# Shaping a minibinder for an N-acetyltransferase domain

The surface covered by this binder combines aromatic side chains with acidic and basic ones, spread over helices, strands and loops. It belongs to an N-acetyltransferase domain-containing protein from Acidobacteriota.

Target sequence: MSSMSAIAYRQACKSDIPAMARLRSLEWGEENYWRNRIDGYMDCKFHPQHGLKQRVVFVAVQTNFMVGFVAGHLTRRNDCDGELEWINVIPSRRGSGVALELLRRLAEWFAEHGARRICVDVDPANTAARRFYTKHGAGDLNRHWLVWDDISVVLAS

Starting binder, a helical protein of 67 residues: MSLENQIEAVLKQLEKISPKQAERFKKAIAENPDPAERAEILNSWAHLAGLEDYLDEIKKNPPPEFQ

Co-folded model of the target and the binder:
Amino acid sequence: MSSMSAIAYRQACKSDIPAMARLRSLEWGEENYWRNRIDGYMDCKFHPQHGLKQRVVFVAVQTNFMVGFVAGHLTRRNDCDGELEWINVIPSRRGSGVALELLRRLAEWFAEHGARRICVDVDPANTAARRFYTKHGAGDLNRHWLVWDDISVVLAS
Amino acid sequence: MSLENQIEAVLKQLEKISPKQAERFKKAIAENPDPAERAEILNSWAHLAGLEDYLDEIKKNPPPEFQ
Repeated sequence: MSSMSAIAYRQACKSDIPAMARLRSLEWGEENYWRNRIDGYMDCKFHPQHGLKQRVVFVAVQTNFMVGFVAGHLTRRNDCDGELEWINVIPSRRGSGVALELLRRLAEWFAEHGARRICVDVDPANTAARRFYTKHGAGDLNRHWLVWDDISVVLAS
Repeated sequence: MSLENQIEAVLKQLEKISPKQAERFKKAIAENPDPAERAEILNSWAHLAGLEDYLDEIKKNPPPEFQ
């Protein structure tokens, strides 16, 4: 085993928030803003519309350096069972399989909670994210939302 | 609260969060005169920016400048 190259995937803790906020802020504002939103999301103080209390955050870490994270929660939005809220990977690791492994961890969590139909909101200009989701089984719901009819397809691929 | 006032309120928050994304939002709204499309754009951008609870709150309790 290469002790320096292994990426560990685990549930997030509060000390991970600064690194997650940094990843969000690459495209969407300021780190301090996202520290507050992610902290509030994890504590169920801020709710996405129709979001339920059951939620999870997984991080991907290499040698104490965060390379990505994913967040999702159970929901009633779009007649879905769950929602992928955020997925971010550092630019140098995009296309390397980190996003897929994070998505698989989230899919396992959804399956464990009886959630099959999962939606995700995608910035229309983010064609890379849209291609990633559709490659892994999501279909179009409308201009901004994609849906997996059954998230377990992510686990089978 | 009118759709146009909701758009203005969200735009003001986006300007504080990310001027870049605020300009993109403004352009998307300007290019789409249809009210149904504008509502979809508003809701998606509020979601992407983490502002859905803010939008819900101002619809319940409109700020004075939007009354």

The binder's third helix lies against target W28, D121 and H144, with its other helices touching the surface on either side. All structures and binding outcomes here come from computer prediction, not from experiment.

Mutations always refer to the binder. Each mutant is made from, and compared with, the best design so far, which at first is the starting binder.

## 1. L48K/D53T

Problem: What happens with lysine at 48 in helix 3 and threonine at 53 in helix 4?

Solution: The mutant comes out behind in the prediction. Binder L48 rests against target W28, D121 and D123; of these, lysine keeps only W28, despite the acids on offer. Threonine gives up the salt bridge to target R37, and binder G50 loses its backbone hydrogen bonds. Any of these losses could contribute.

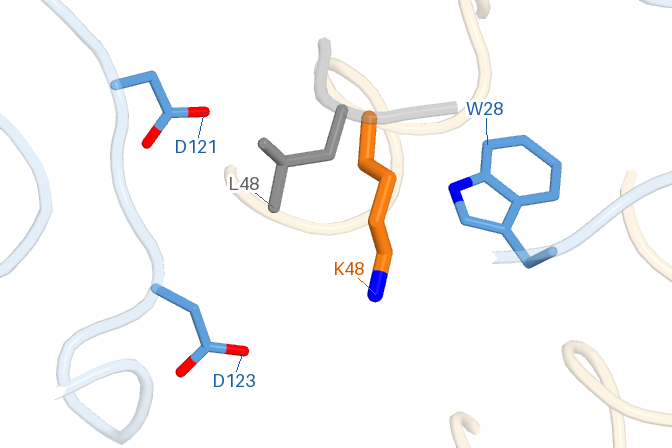
L48K near target W28, D121 and D123, with the old side chain gray, the new one orange and target residues blue. Only one of the repeated predictions is pictured each time, with dashes for its possible hydrogen bonds; only those that persist from model to model count as bonds in the text.

## 2. I17F/E52G/D53A

Problem: How does an aromatic ring in helix 1 fare alongside two smaller residues in helix 4?

Solution: It scores far below the start, with no reliable placement on the target. Binder I17 originally touches target Y33, while E52 and D53 pair with target R77 and R37. Removing both acids plausibly costs electrostatic attraction.

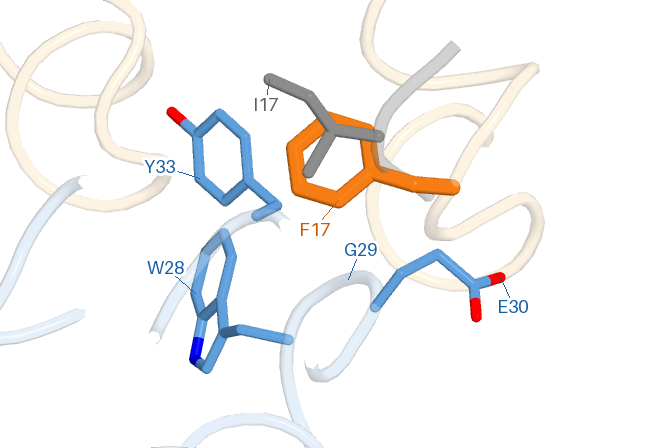
I17F beside target W28, G29, E30 and Y33.

## 3. R24E/W45F/D56E

Problem: What follows from reversing a charge in helix 2 and making conservative swaps in helices 3 and 4?

Solution: Predicted binding diminishes sharply. The original binder residues touch target D123, W28 and Q49, respectively, and none of their replacements holds a steady contact. Glutamate at 24 may be repelled by the aspartate that arginine attracts.

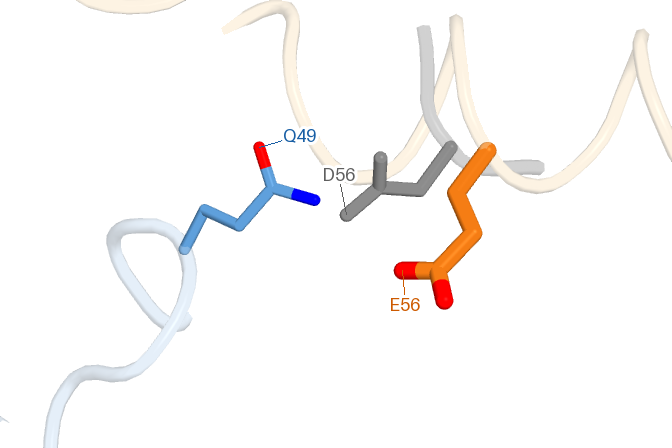
D56E near target Q49.

## 4. I41F/D53P

Problem: Does phenylalanine in helix 3, with proline in helix 4, help or hurt?

Solution: This pair scores below the start. Phenylalanine leans on target R143 and H144, where isoleucine hardly reaches. Proline meets target F46 but cannot form a salt bridge with target R37, a loss that may outweigh the added packing.

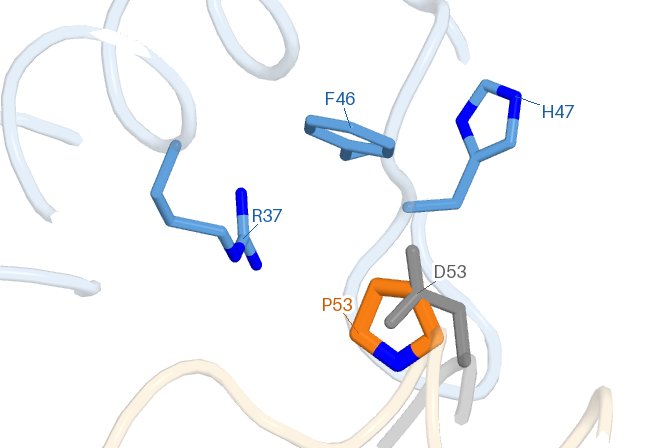
D53P with target R37, F46 and H47.

## 5. N32S/L48S/D56E

Problem: How do serines in a loop and in helix 3 perform with a longer acid in helix 4?

Solution: They are predicted to diminish binding. Binder S48 hydrogen-bonds to target D121 and still touches W28, but loses leucine's packing on D121 and D123. Binder E56 only grazes target Q49, and position 32 loses a marginal contact with target R143. The new bond apparently fails to compensate.

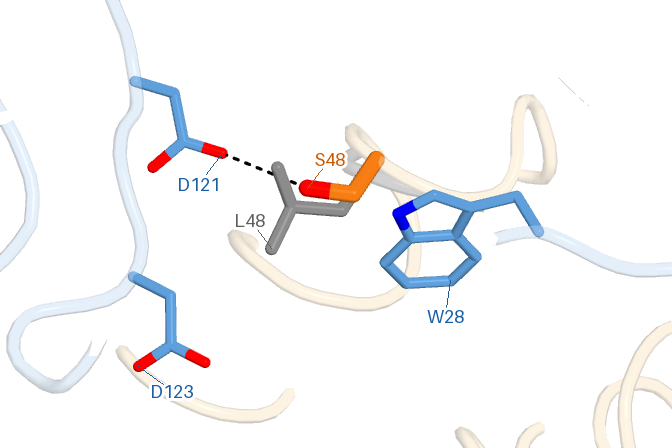
L48S among target W28, D121 and D123.

## 6. L48F/G50I/D53Q

Problem: What if position 48 and loop position 50 both grow, while 53 becomes neutral?

Solution: The mutant falls far behind in the prediction, and its position is uncertain. Binder G50 originally hydrogen-bonds through its backbone to target Y33 and R37. Branched isoleucine might strain that turn, although the ring at 48 and the missing salt bridge at 53 are also suspects.

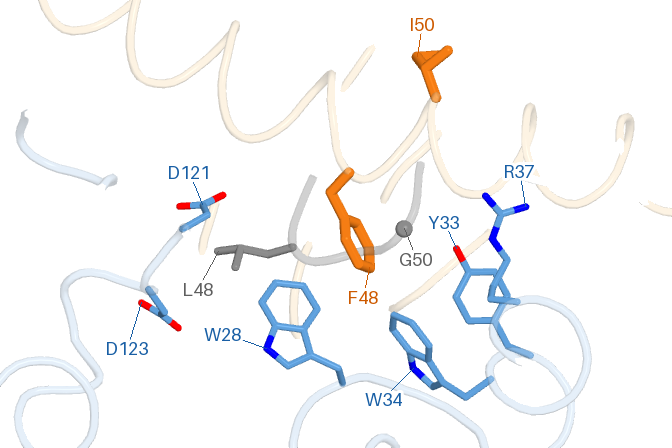
L48F/G50I overlaid on the earlier pose, with target W28, Y33, R37 and D121.

## 7. G50L/D56E

Problem: What does leucine in that loop do when paired with glutamate at 56?

Solution: Predicted binding drops steeply, and no convincing complex emerges. Leucine may disturb the loop's bonds to target Y33 and R37. However, D56E also alters a hydrogen-bond partner of target Q49, so the two effects cannot be separated.

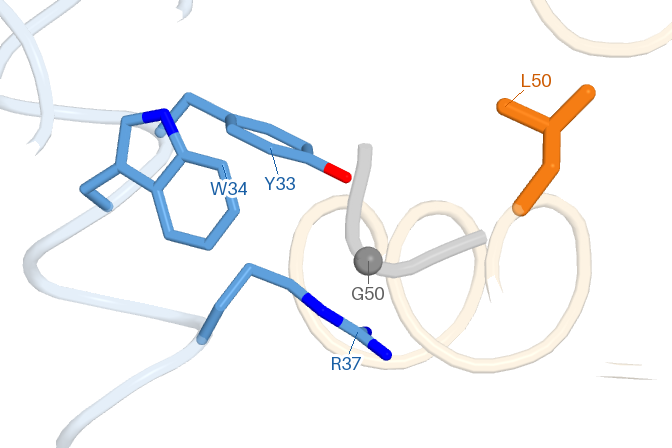
G50L superimposed on the earlier pose, near target Y33, W34 and R37.

## 8. R24Y/I41N/D53F

Problem: How does the binder respond to aromatics at 24 and 53, plus an amide at 41?

Solution: It comes out behind in the prediction. Asparagine gains a hydrogen bond to target H144, and phenylalanine contacts target F46. The salt bridges to target D123 and R37 both disappear, probably a poor trade.

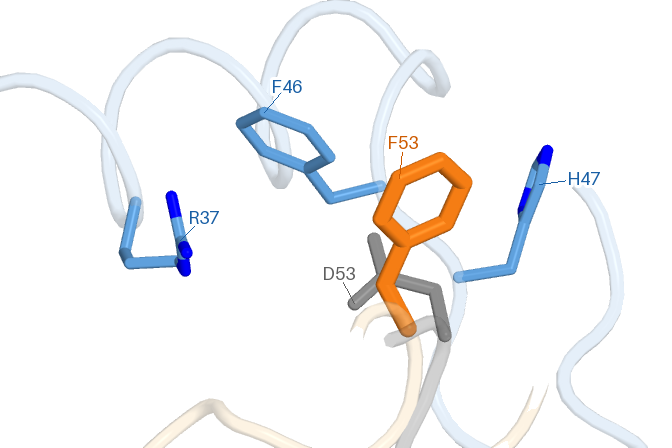
D53F near target R37, F46 and H47.

## 9. I17L/R24K/L51K

Problem: What comes of two conservative swaps and a new lysine in helix 4?

Solution: The mutant scores far below the start and cannot be placed with confidence. Binder I17 and, faintly, L51 originally touch target Y33, so its hydrophobic surroundings may suffer. Lysine at 24 keeps the charge but may miss arginine's geometry against target D123.

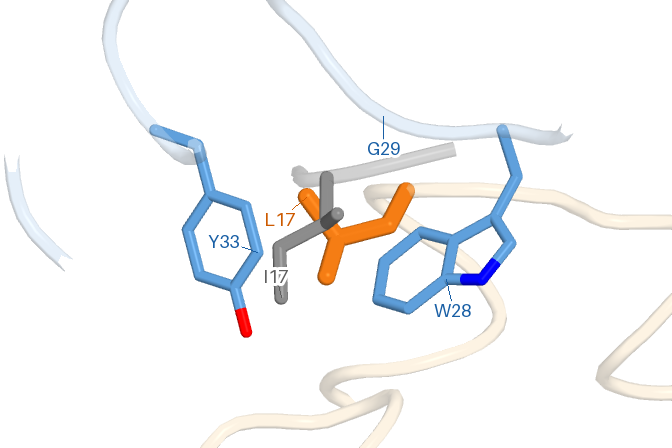
I17L beside target W28, G29 and Y33.

## 10. E37V/I41M/L48M

Problem: What do a valine and two methionines in helix 3 bring?

Solution: They are predicted to boost binding, and all three carry forward. Valine replaces a salt bridge to target R143 with packing. Binder M41 only brushes target H144, while M48 retains contact with target W28 and D123 and a backbone bond to target R24. Flexible methionine may fit more comfortably, but the contacts do not clearly explain the gain.

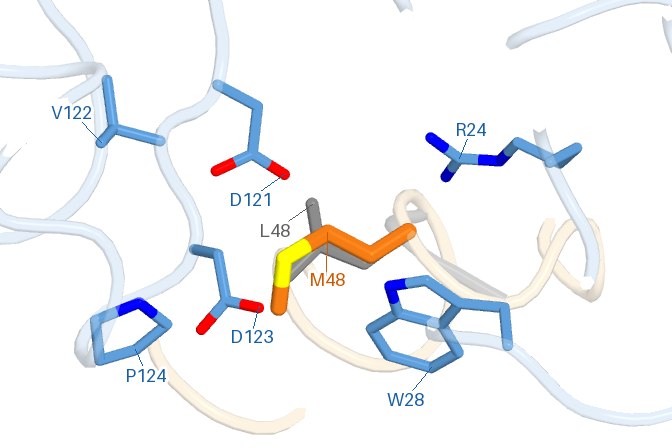
L48M with target R24, W28, D121 and D123.

## 11. M41S/A49M/G50W

Problem: What happens when 41 shrinks while 49, at the end of helix 3, and 50 grow?

Solution: This mutant comes out ahead in the prediction and becomes the best design so far. Binder M49 adds target W34 to alanine's contact with W28. Binder W50 nestles among target residues including W34, R37, F46 and W86, and hydrogen-bonds to E85. Binder S41 remains peripheral, and binder R24 switches from target D123 to E27. Extra hydrophobic burial is a plausible benefit, though no single mutation can take the credit.

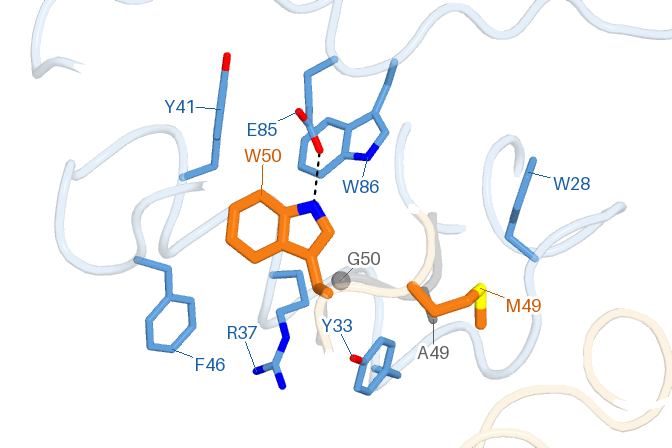
G50W/A49M among target W28, Y33, R37, F46, E85 and W86.

## 12. Q21L/S41N/M49E

Problem: How do leucine in helix 2 and two polar replacements in helix 3 fare?

Solution: They score far below the best design so far, leaving the binding arrangement unresolved. Leucine lacks the amide through which binder Q21 bonds to the backbone of target E27. Glutamate at 49 would put a charge against target W28 and W34, which is probably costly.

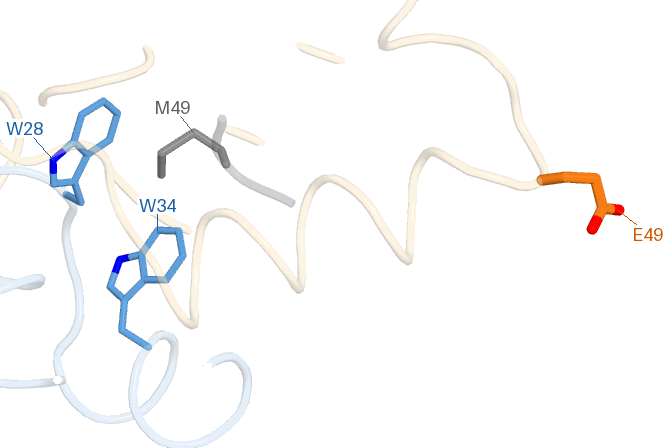
M49E overlaid on the earlier pose, beside target W28 and W34.

## 13. S41I/W45F/W50G

Problem: What if 41 and 50 revert to their starting residues while 45 takes a smaller ring?

Solution: The prediction puts this mutant far behind. Glycine regains a backbone bond to target R37 but surrenders tryptophan's broad packing. Phenylalanine loses the contact of binder W45 with target D123, and isoleucine still only skims target H144. Either tryptophan replacement could be responsible.

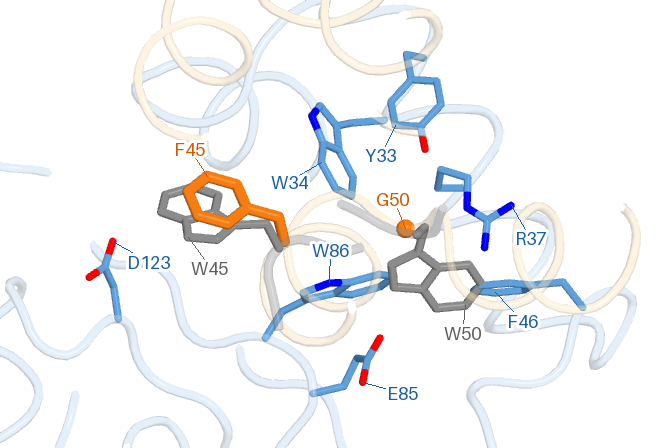
W50G/W45F with target W34, R37, F46, W86 and D123.

## 14. E40M/D53E

Problem: What is the effect of replacing an acid in helix 3 and lengthening one in helix 4?

Solution: Predicted binding diminishes greatly, without a trustworthy docked structure. Methionine cannot reproduce the salt bridge from binder E40 to target R143. Binder D53 now hydrogen-bonds to target Q49, and an extra carbon may spoil that geometry.

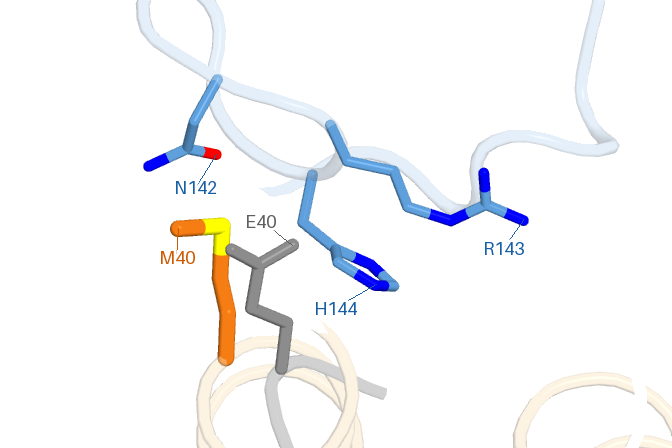
E40M near target N142, R143 and H144.

## 15. I17L/R24Q

Problem: How does an isomer swap at 17 combine with a neutral residue at 24?

Solution: The pair scores far below the best design so far. Leucine only grazes target E30 and Y33, where isoleucine makes a backbone bond and packs, respectively. Glutamine bonds to the backbone of target G29, but the salt bridges from binder R24 and K20 to target E27 vanish. This edge of the interface seems to loosen.

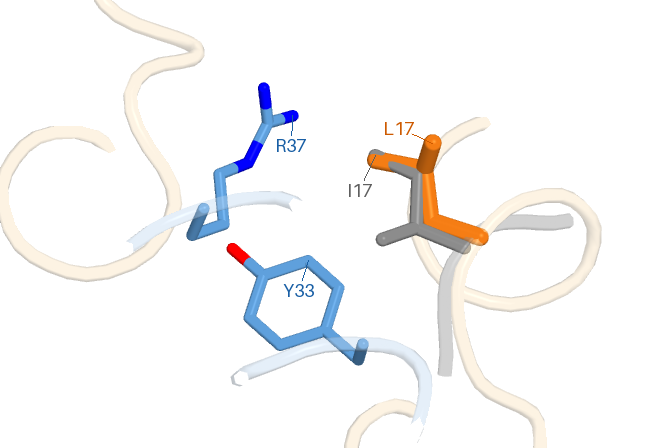
I17L near target Y33 and R37, with the old binder superimposed on the new pose.

## 16. E40Y/H47E

Problem: What do tyrosine at 40 and glutamate at 47 do in helix 3?

Solution: They come out far behind in the prediction, with no dependable placement. Binder H47 hydrogen-bonds to target E83 and D121 and lies against W145, so glutamate would likely face repulsion. Tyrosine also removes the charge that pairs with target R143.

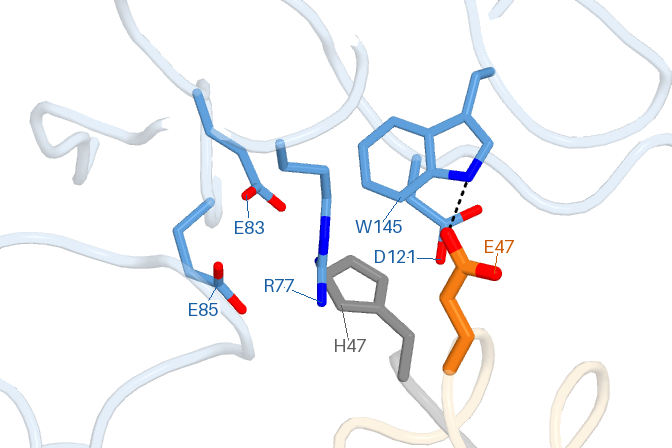
H47E among target E83, E85, D121 and W145.

## 17. S18R/R24L/M49L

Problem: What results from arginine in the first loop and leucines at 24 and 49?

Solution: Modelled binding falls heavily, and the binder's location is unclear. Binder S18 lightly touches target E27, W28 and G29, where arginine may be crowded. Leucine at 24 cannot pair with target E27, and at 49 it may fit target W28 and W34 less well than unbranched methionine.

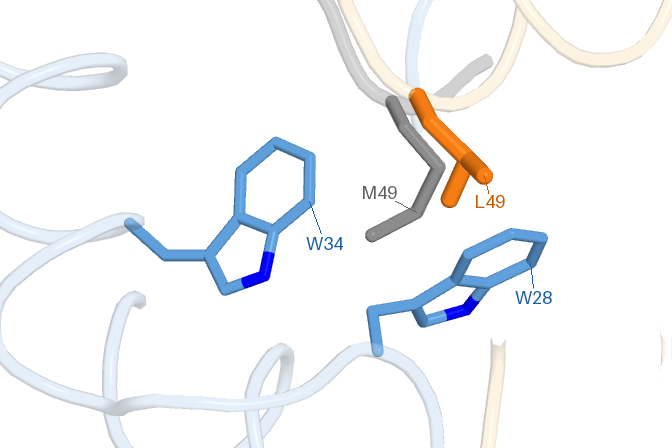
M49L laid over the earlier pose, with target W28 and W34.

## 18. V10I/W50G

Problem: How does a slightly larger residue in helix 1 perform with glycine back at 50?

Solution: The mutant scores above the best design so far, and both mutations are kept. Neither residue at 10 steadily touches the target. Glycine trades tryptophan's many contacts for a backbone bond to target R37, while binder E52 gains a backbone bond to target Q49. The contacts alone do not explain the gain. W50 is evidently dispensable here, which shifts suspicion for mutant 13 toward W45F or S41I.

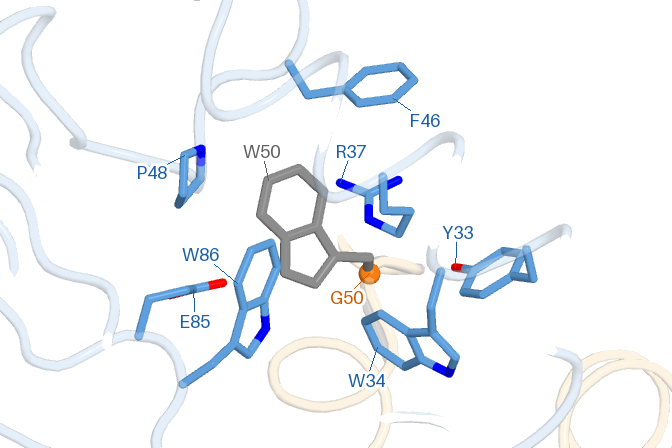
W50G with target Y33, W34, R37, F46, E85 and W86.

## What this target wants

Mutant 18 is the overall best, differing from the start by V10I/E37V/I41S/L48M/A49M. It scores far above the starting binder, and its predicted interface is confident.

Final binder: MSLENQIEAILKQLEKISPKQAERFKKAIAENPDPAVRAESLNSWAHMMGLEDYLDEIKKNPPPEFQ

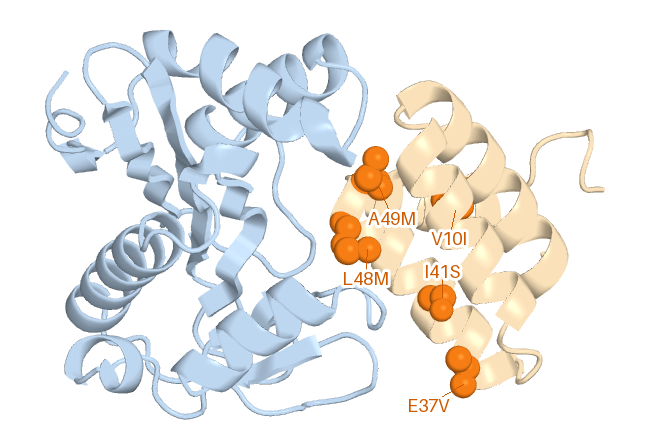
The whole final complex, with the target pale blue, the binder pale orange and side chains that differ from the start as orange spheres.

Because mutations come in groups, individual preferences remain inferences. The predictions favor a hydrophobic center on helix 3, with flexible methionines at binder 48 and 49 against target W28, the latter also reaching W34. Beside them, binder S44 and H47 supply hydrogen bonds to target D121, with further links to H144 and E83, and binder W45 covers target D123. Glycine and tryptophan both appear at 50 in improved designs, so size alone does not decide that position.

Around this center, the predictions favor complementary charges: binder K20 and R24 for target E27, E40 for target R143, and E52 for target R77. Binder I17 packs against target Y33, Q21 bonds to the target backbone at E27, and the short acids D53 and D56 bond to target Q49.

The predictions argue against polar or charged residues at binder 48 and 49, an acid at 47, and leucine or isoleucine at 50. They also counsel caution with seemingly conservative swaps: I17L, R24K, W45F, M49L, D53E and D56E appear only in mutants that come out behind.